User: The target is Proteinase inhibitor I42 chagasin domain-containing protein, from the PVC group.

Target sequence: MDQKFEGTPKAALRLEGRKVIRADVENNWGSRMQWKVSRDGKELATVGAGIEPAFEHADATPGKYEIVLQMFKYVSYAKDKDGKFTASLYVDISTPVTYTL

Starting antibody Fv, numbered sequentially along each chain: VH: EVQLVQSGAEVKKPGASVKVSCKASGYTFTRRSIHWVRQAPGQGLEWIGGILPRNGETKYRQKFQGRVTMTADTSTSTVYMELSSLRSEDTAVYYCARDYANSIFKIALRLLDVWGQGTLVTVSS VL: DVQVTQSPSSLSASVGDRVTITCRSSQSIDPDIPDNDLSWYLHKPGKAPQLLIYEISERVSGVPDRFSGSGSGTDFTLTISSLQPEDFATYYCMQTYDGSATFGQGTKVEIK

Predicted structure:
């Protein structure tokens, strides 16, 4: 079963302070999206992106933050013993935005 | 603002057809499917089918196959649903609703985020 | 066709009560697959249905946090933690699959 999207969409992000706002992703094929948050080069969290365009990470620990939007992509529909797809991944669909606290 | 505005109420005799319109605005019409959902008096919501305007692809619930036709007019950003061979049990409020999924080549449906105001179709002898 | 069974079909409750509505599908749901989802709708007489929750547990912006969704596989739950006067309505789950959808039959939440 083929994945229902063409290519890897790209999303523009902008910052308003610590709030990250995505442009409408024209090829948002109903695939799930998430925000990946890193600080000082280390991944801190992934947070599900909803249908709302804005995201603000709550952690105020000092450091250099990097936030990127990702979209879920299947590369195979084979499933493991628990029924989960075995060859799938979240793919970056934006360049990261950064801010320092 | 994204809006779906439907045509007005209809009264029909059994055996006739009805064609309900749903005019979309505020988004890229061709890339999001429009689905039709009805509610008969005292009944729940029932999905009828949907259309992807870009390529005209439709999917219909089997129960309506052969009686329903959905079309899209990209020049007016309007979807139509025509239901033929009407029966009294087709009396219902008919809603159009927009799918969130943004699909180009294949009809999709994830969730219905924007709804039209509804169109009452009454079928009576 | 996928079948979706919602229970109860109706319930009576008082303001402040915790309400639980269940939805069971004949087909497993995996929101990681495009167009494969479980969402919840609120419907009041004379109004269009309103999306409350999508991707099983994600509230639409502006939906109060007393509404929560949970579940996996074929079994799903909508919970209203403390019922308010504006919450008396009919609630529907909807499963999507391959460009098609099936609603549960609805749960009418009435004042006791």
């Amino acid at each position: 079963m083929d994945q229902k999207f063409e290519g890897t969409p790209k999303a523009a992000l902008r910052l308003e302070g610590r709030k990250v706002i995505r442009a409408d992703v024209e090829n948002n094929w109903g695939s799930r999206m998430q925000w990946k948050v890193s600080r000082d080069g280390k991944e801190l969290a992934t947070v599900g992106a909803g249908i709302e365009p804005a995201f603000e990470h709550a952690d105020a620990t000092p450091g250099k933050y990097e936030i990127v939007l990702q979209m879920f992509k299947y590369v195979s529909y084979a499933k493991d013993k628990d029924g989960k797809f075995t060859a799938s991944l979240y793919v970056d669909i934006s360049t990261p935005v950064t801010y320092t606290l | 603002e994204v809006q779906l505005v439907q045509s007005g109420a209809e009264v029909k005799k059994p055996g006739a057809s009805v064609k309900v319109s749903c005019k979309a605005s505020g988004y890229t019409f061709t890339r999001r499917s429009i689905h039709w959902v009805r509610q008969a008096p005292g009944q729940g919501l029932e999905w009828i089918g949907g259309i992807l305007p870009r390529n005209g692809e439709t999917k219909y619930r089997q129960k309506f196959q052969g009686r329903v036709t959905m079309t899209a007019d990209t020049s007016t950003s309007t979807v139509y649903m025509e239901l033929s061979s009407l029966r009294s049990e087709d009396t219902a409020v008919y809603y159009c609703a927009r799918d969130y999924a943004n699909s180009i080549f294949k009809i999709a449906l994830r969730l219905l985020d924007v709804w039209g105001q509804g169109t009452l179709v009454t079928v009576s002898s | 066709d996928v079948q979706v069974t919602q229970s109860p079909s109706s319930l009576s409750a008082s303001v402040g009560d915790r309400v639980t509505i269940t939805c069971r599908s004949s087909q497993s749901i995996d929101p990681d697959i495009p167009d494969n989802d479980l969402s919840w709708y609120l419907h009041k007489p004379g109004k269009a249905p309103q999306l409350l929750i999508y991707e099983i547990s994600e509230r639409v912006s502006g939906v109060p946090d007393r509404f929560s969704g949970s579940g996996s596989g074929t079994d799903f739950t909508l919970t209203i933690s403390s019922l308010q006067p504006e919450d008396f309505a009919t609630y529907y789950c909807m499963q999507t699959y391959d460009g098609s959808a099936t609603f549960g039959q609805g749960t009418k939440v009435e004042i006791k």

Reply: All structures and binding effects here come from computation, not measurement.

User: What do light-chain D32->R, Y54->W and V60->R do?

Reply: Computed binding stays about level, so the starting design remains the incumbent. Light-chain position 32 loses its salt bridge with target R32 and rests against target Y74 and F85. As the pose shifts, the tryptophan lies on target S31 and R32, whereas tyrosine met target G50 and I51. Light-chain R60 gains a salt bridge with target E52, perhaps offsetting the losses.

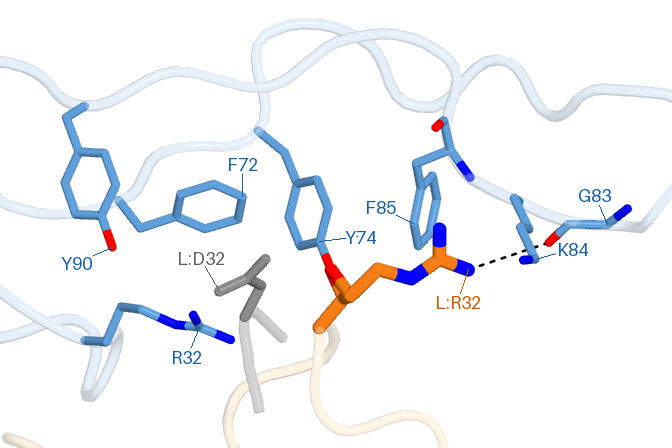
Light-chain D32->R near target R32, Y74 and F85, with the old side chain gray, the new one orange and target residues blue. Here and below, any dashes link polar atoms that lie close in one sampled model; the text goes by what most predictions agree on, which may be fewer bonds.

User: What about heavy-chain N102->K with light-chain V60->H and D98->Y?

Reply: This design is less likely to bind, by the model. In the incumbent, heavy-chain N102 shares a backbone hydrogen bond with target N28, and light-chain D98 pairs with target K4. The new design cannot be placed reliably, so its contacts offer no explanation.

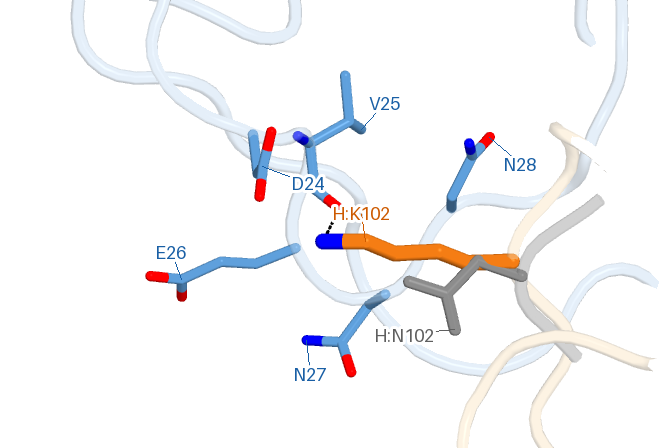
Heavy-chain N102->K beside target D24 through N28.

User: And light-chain D35->H alone?

Reply: Predicted affinity hardly changes. Histidine trades a salt bridge with target K4 for a hydrogen bond to the backbone of target W29. Light-chain D98 also releases that lysine, suggesting both charge pairs are dispensable here.

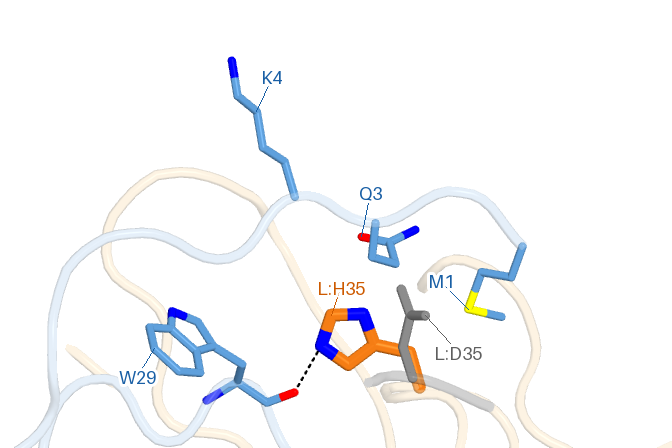
Light-chain D35->H with target Q3, K4 and W29.

User: How does light-chain V60->I fare?

Reply: The modelled interface is about as good as before. Valine only grazes target E52, while isoleucine sits against target I51, an added hydrophobic contact with no evident benefit.

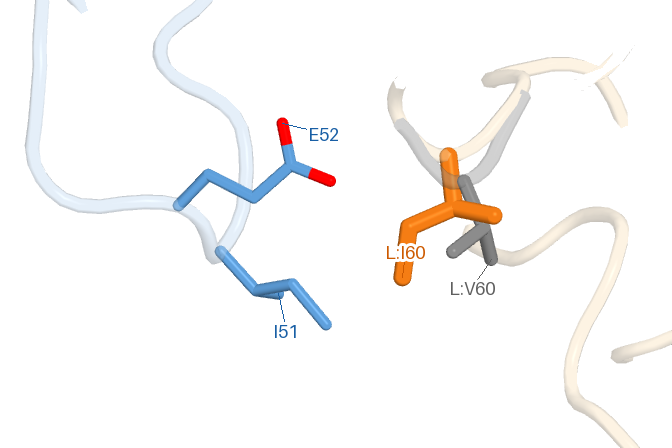
Light-chain V60->I beside target I51 and E52.

User: What happens with light-chain Y54->V?

Reply: There is no clear predicted gain or loss, and the starting design stays. This framework tyrosine lies on target G50 and I51, hydrogen-bonding to the latter's backbone. Valine scarcely reaches either, though a new contact between light-chain P31 and target R32 may compensate.

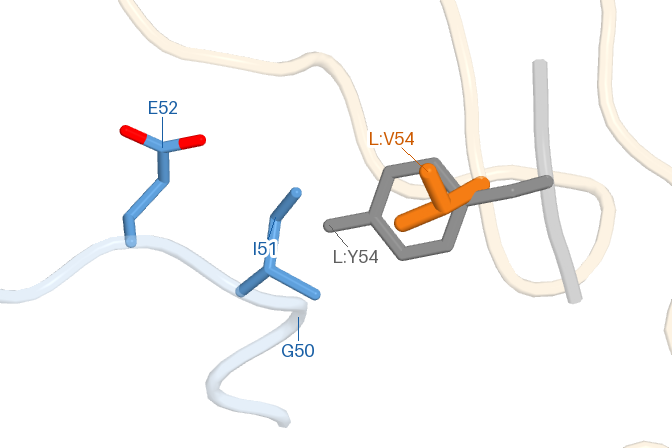
Light-chain Y54->V with target G50, I51 and E52.

User: And heavy-chain F105->T?

Reply: Computed binding goes up, making this the incumbent. In CDR-H3, phenylalanine simply leans on target E6, whereas threonine hydrogen-bonds to target E6 and N28. A small hydroxyl-bearing side chain probably suits this polar patch better, even though some contacts with target K4 and E52 disappear.

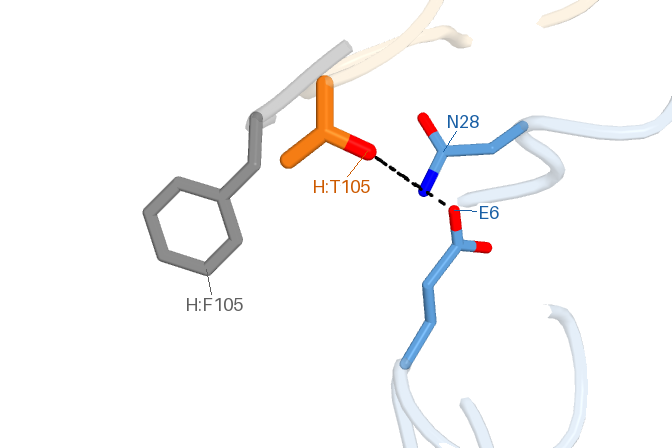
Heavy-chain F105->T with target E6 and N28.

User: What comes of adding heavy-chain S103->G and A108->I with light-chain D98->G?

Reply: The modelled interface improves greatly, and all three mutations join the incumbent. Heavy-chain I108 settles against target K4, where alanine only brushed target N28. Heavy-chain position 103 has marginal contact before and after, and light-chain position 98 has no stable partner in either design. Heavy-chain R31, R54 and Y100 gain hydrogen bonds to target D24, N27 and N28 respectively, while heavy-chain N102 loses those to target D24 and V25. Isoleucine may cover the lysine's hydrocarbon stem and glycine may let CDR-H3 adjust, but no mutation can be credited alone.

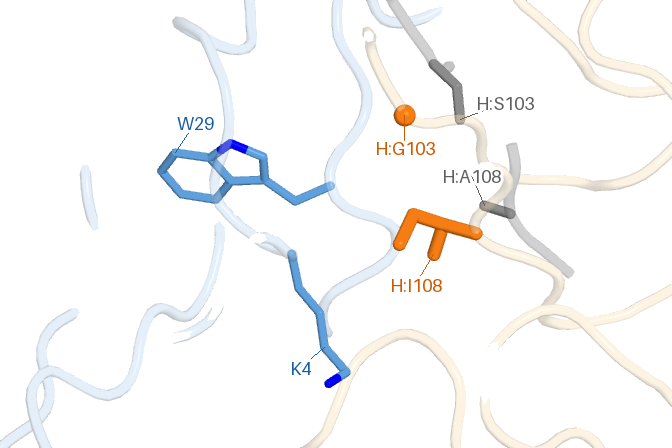
Heavy-chain S103->G and A108->I near target K4 and W29, with the old binder laid onto the new pose.

User: How about heavy-chain R32->Y, T105->Y and K106->R?

Reply: They bring a large predicted loss. Heavy-chain Y32 replaces a salt bridge to target D24 with a hydrogen bond and packing. Heavy-chain Y105 still touches target E6 but lacks threonine's hydrogen bonds. Heavy-chain position 106 leaves target Q3 and puts its positive charge near target K4, which is probably repulsive.

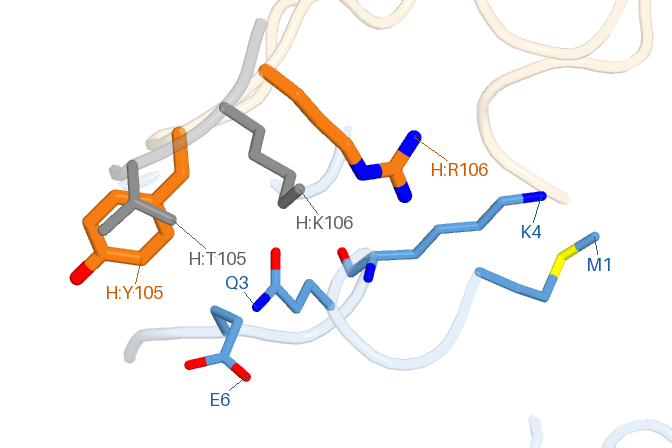
Heavy-chain T105->Y and K106->R with target Q3, K4 and E6.

User: What of heavy-chain R31->H and R32->N with light-chain Y54->T?

Reply: Computed binding goes down sharply. None of the new residues keeps a stable contact. The arginines' salt bridges to target E26 and D24 vanish, as does the tyrosine's hold on target G50 and I51. Since valine was tolerated in place of that tyrosine earlier, the lost charges seem the likelier cause.

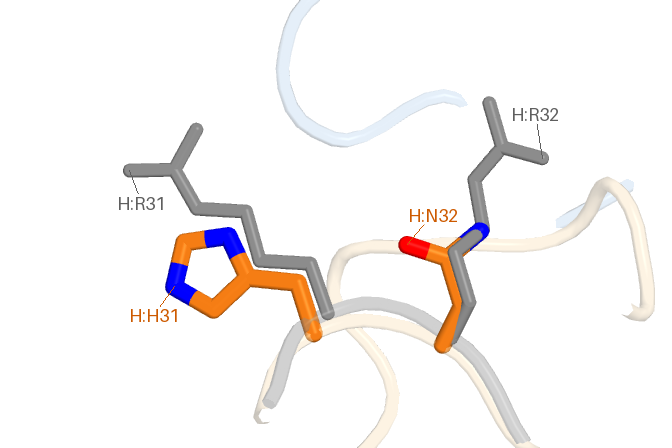
Heavy-chain R31->H and R32->N, with the old binder laid onto the new pose and no target residue near enough to draw.

User: And heavy-chain R110->T with light-chain I33->F and D35->Q?

Reply: These are expected to reduce affinity substantially. Threonine loses arginine's hydrogen bond to the backbone of target G30, probably for lack of reach, and glutamine loses aspartate's salt bridge with target K4. Phenylalanine also leaves that lysine, spreading over target Q3, F5, Y74 and F85. Elsewhere, heavy-chain I108 and R31 lose contacts too.

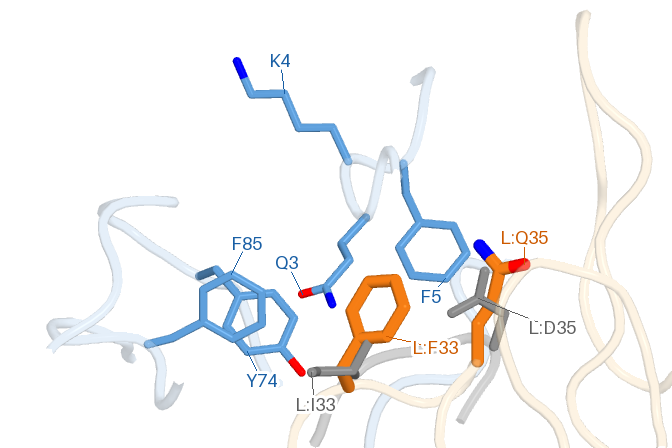
Light-chain I33->F and D35->Q among target Q3, K4, F5, Y74 and F85.

User: What do heavy-chain R32->Y and I108->G do alongside light-chain I33->D?

Reply: By the model, this design is far less likely to bind. The salt bridge with target D24 goes, and neither replacement for isoleucine keeps its close fit against target K4. The aspartate also loses target F85, plausibly because a carboxylate suits that aromatic surface poorly.

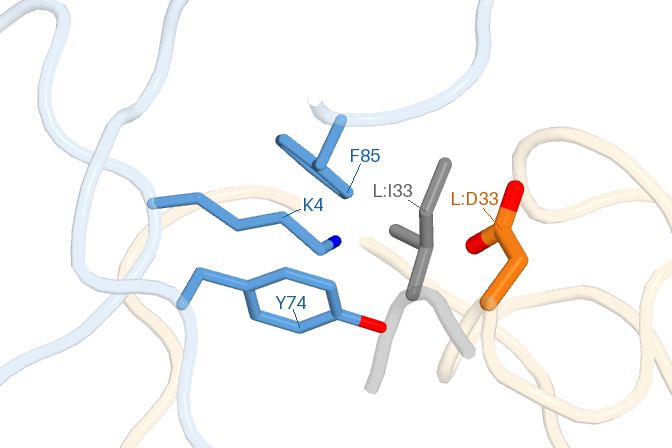
Light-chain I33->D with target K4, Y74 and F85.

User: What about light-chain I33->F by itself?

Reply: The modelled interface deteriorates. Phenylalanine keeps target F85 but exchanges target K4 for Y74 and Y77, and heavy-chain N102 loses its backbone bond with target N28. Extra aromatic contact apparently does not replace isoleucine's fit.

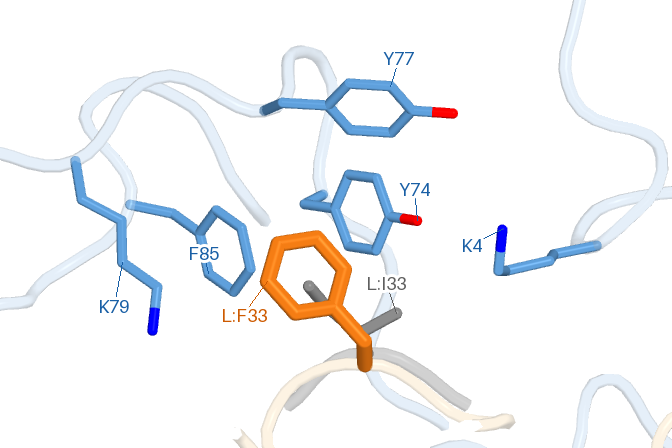
Light-chain I33->F with target K4, Y74, Y77 and F85.

User: And heavy-chain R31->Q with light-chain D30->Y and R59->K?

Reply: The result is a predicted loss. Glutamine gives up arginine's salt bridge with target E26 and its bond to the backbone of target D24. Tyrosine rests on target K79 but cannot pair with its charge as aspartate does. Light-chain position 59 loses only a glancing contact with target E52, so the two broken charge pairs are likelier causes.

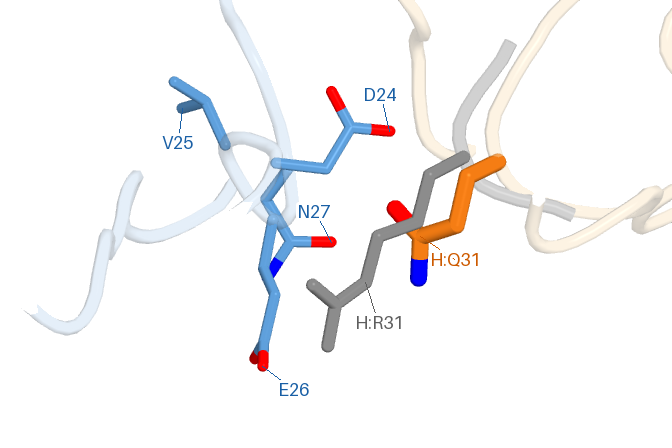
Heavy-chain R31->Q beside target D24, V25, E26 and N27.

User: How does heavy-chain Y27->F fare with light-chain D30->S and R59->L?

Reply: Affinity is expected to fall. Either aromatic ring only skims target D24, and leucine drops a faint contact with target E52. Serine's loss of the salt bridge with target K79 may matter more, as may the broken backbone bond between heavy-chain N102 and target N28.

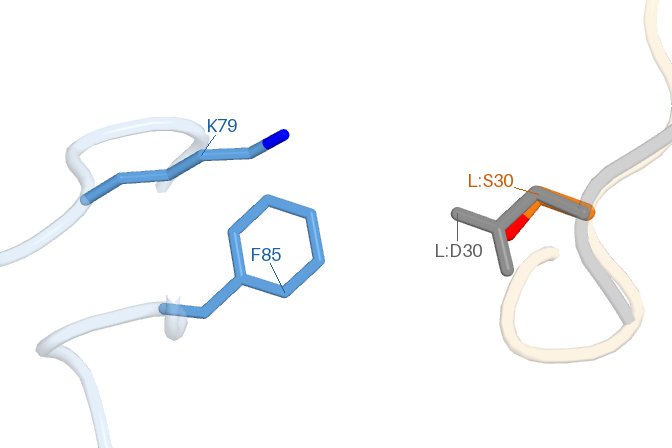
Light-chain D30->S with target K79 and F85.

User: What happens with light-chain D30->S, P34->A and Y54->G?

Reply: The modelled interface deteriorates severely. The salt bridge with target K79 disappears. Proline nestles among target K4, F5, G30 and S31, but alanine retains only G30, and glycine keeps just a trace of tyrosine's contact with target I51. The pose shifts and heavy-chain R31 and R54 lose hydrogen bonds, suggesting that these light-chain residues together help position the antibody.

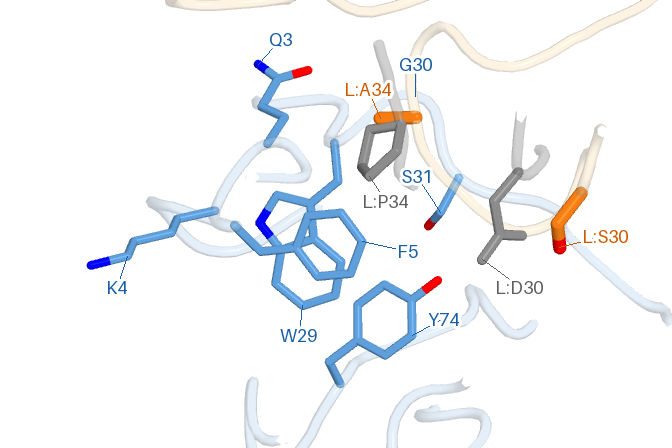
Light-chain P34->A and D30->S near target K4, F5, G30 and S31.

User: Which design is best overall?

Reply: The incumbent, carrying heavy-chain S103->G, F105->T and A108->I with light-chain D98->G. By the model it is far more likely to bind than the start, with moderate confidence in its interface.

Final sequence: VH: EVQLVQSGAEVKKPGASVKVSCKASGYTFTRRSIHWVRQAPGQGLEWIGGILPRNGETKYRQKFQGRVTMTADTSTSTVYMELSSLRSEDTAVYYCARDYANGITKIILRLLDVWGQGTLVTVSS VL: DVQVTQSPSSLSASVGDRVTITCRSSQSIDPDIPDNDLSWYLHKPGKAPQLLIYEISERVSGVPDRFSGSGSGTDFTLTISSLQPEDFATYYCMQTYGGSATFGQGTKVEIK

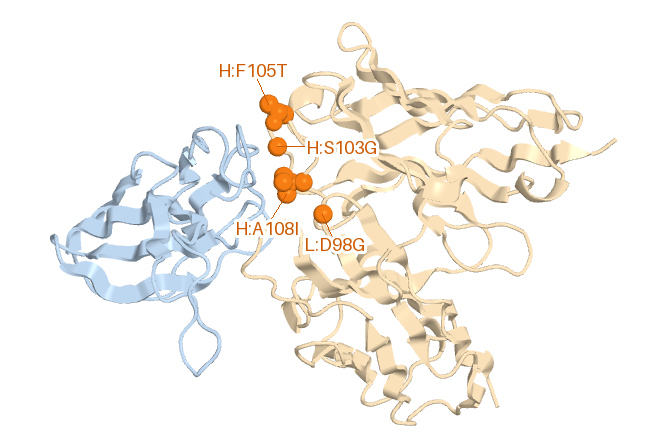
The final complex, with the target pale blue, the binder pale orange and side chains that differ from the start as orange spheres.

User: What does this target want from a binder?

Reply: The predictions favor positive charges at heavy-chain 31 and 32, facing target E26 and D24, and a negative one at light-chain 30, facing target K79. They favor aliphatic side chains around target K4, from heavy-chain I108 and light-chain I33 and P34, plus hydrogen bonds from heavy-chain N102 and R110 to the backbone of target N28 and G30. Much of this is inferred from combined mutations. The clearest preferences are small, polar threonine at heavy-chain 105, beside target E6, and isoleucine over phenylalanine at light-chain 33.

They argue against aromatic rings at those two positions, removing those three salt bridges, or trimming several packing residues together. In the starting design, light-chain positions 35, 54 and 60 each tolerate a substitution without predicted gain, so a visible contact is not always a necessary one.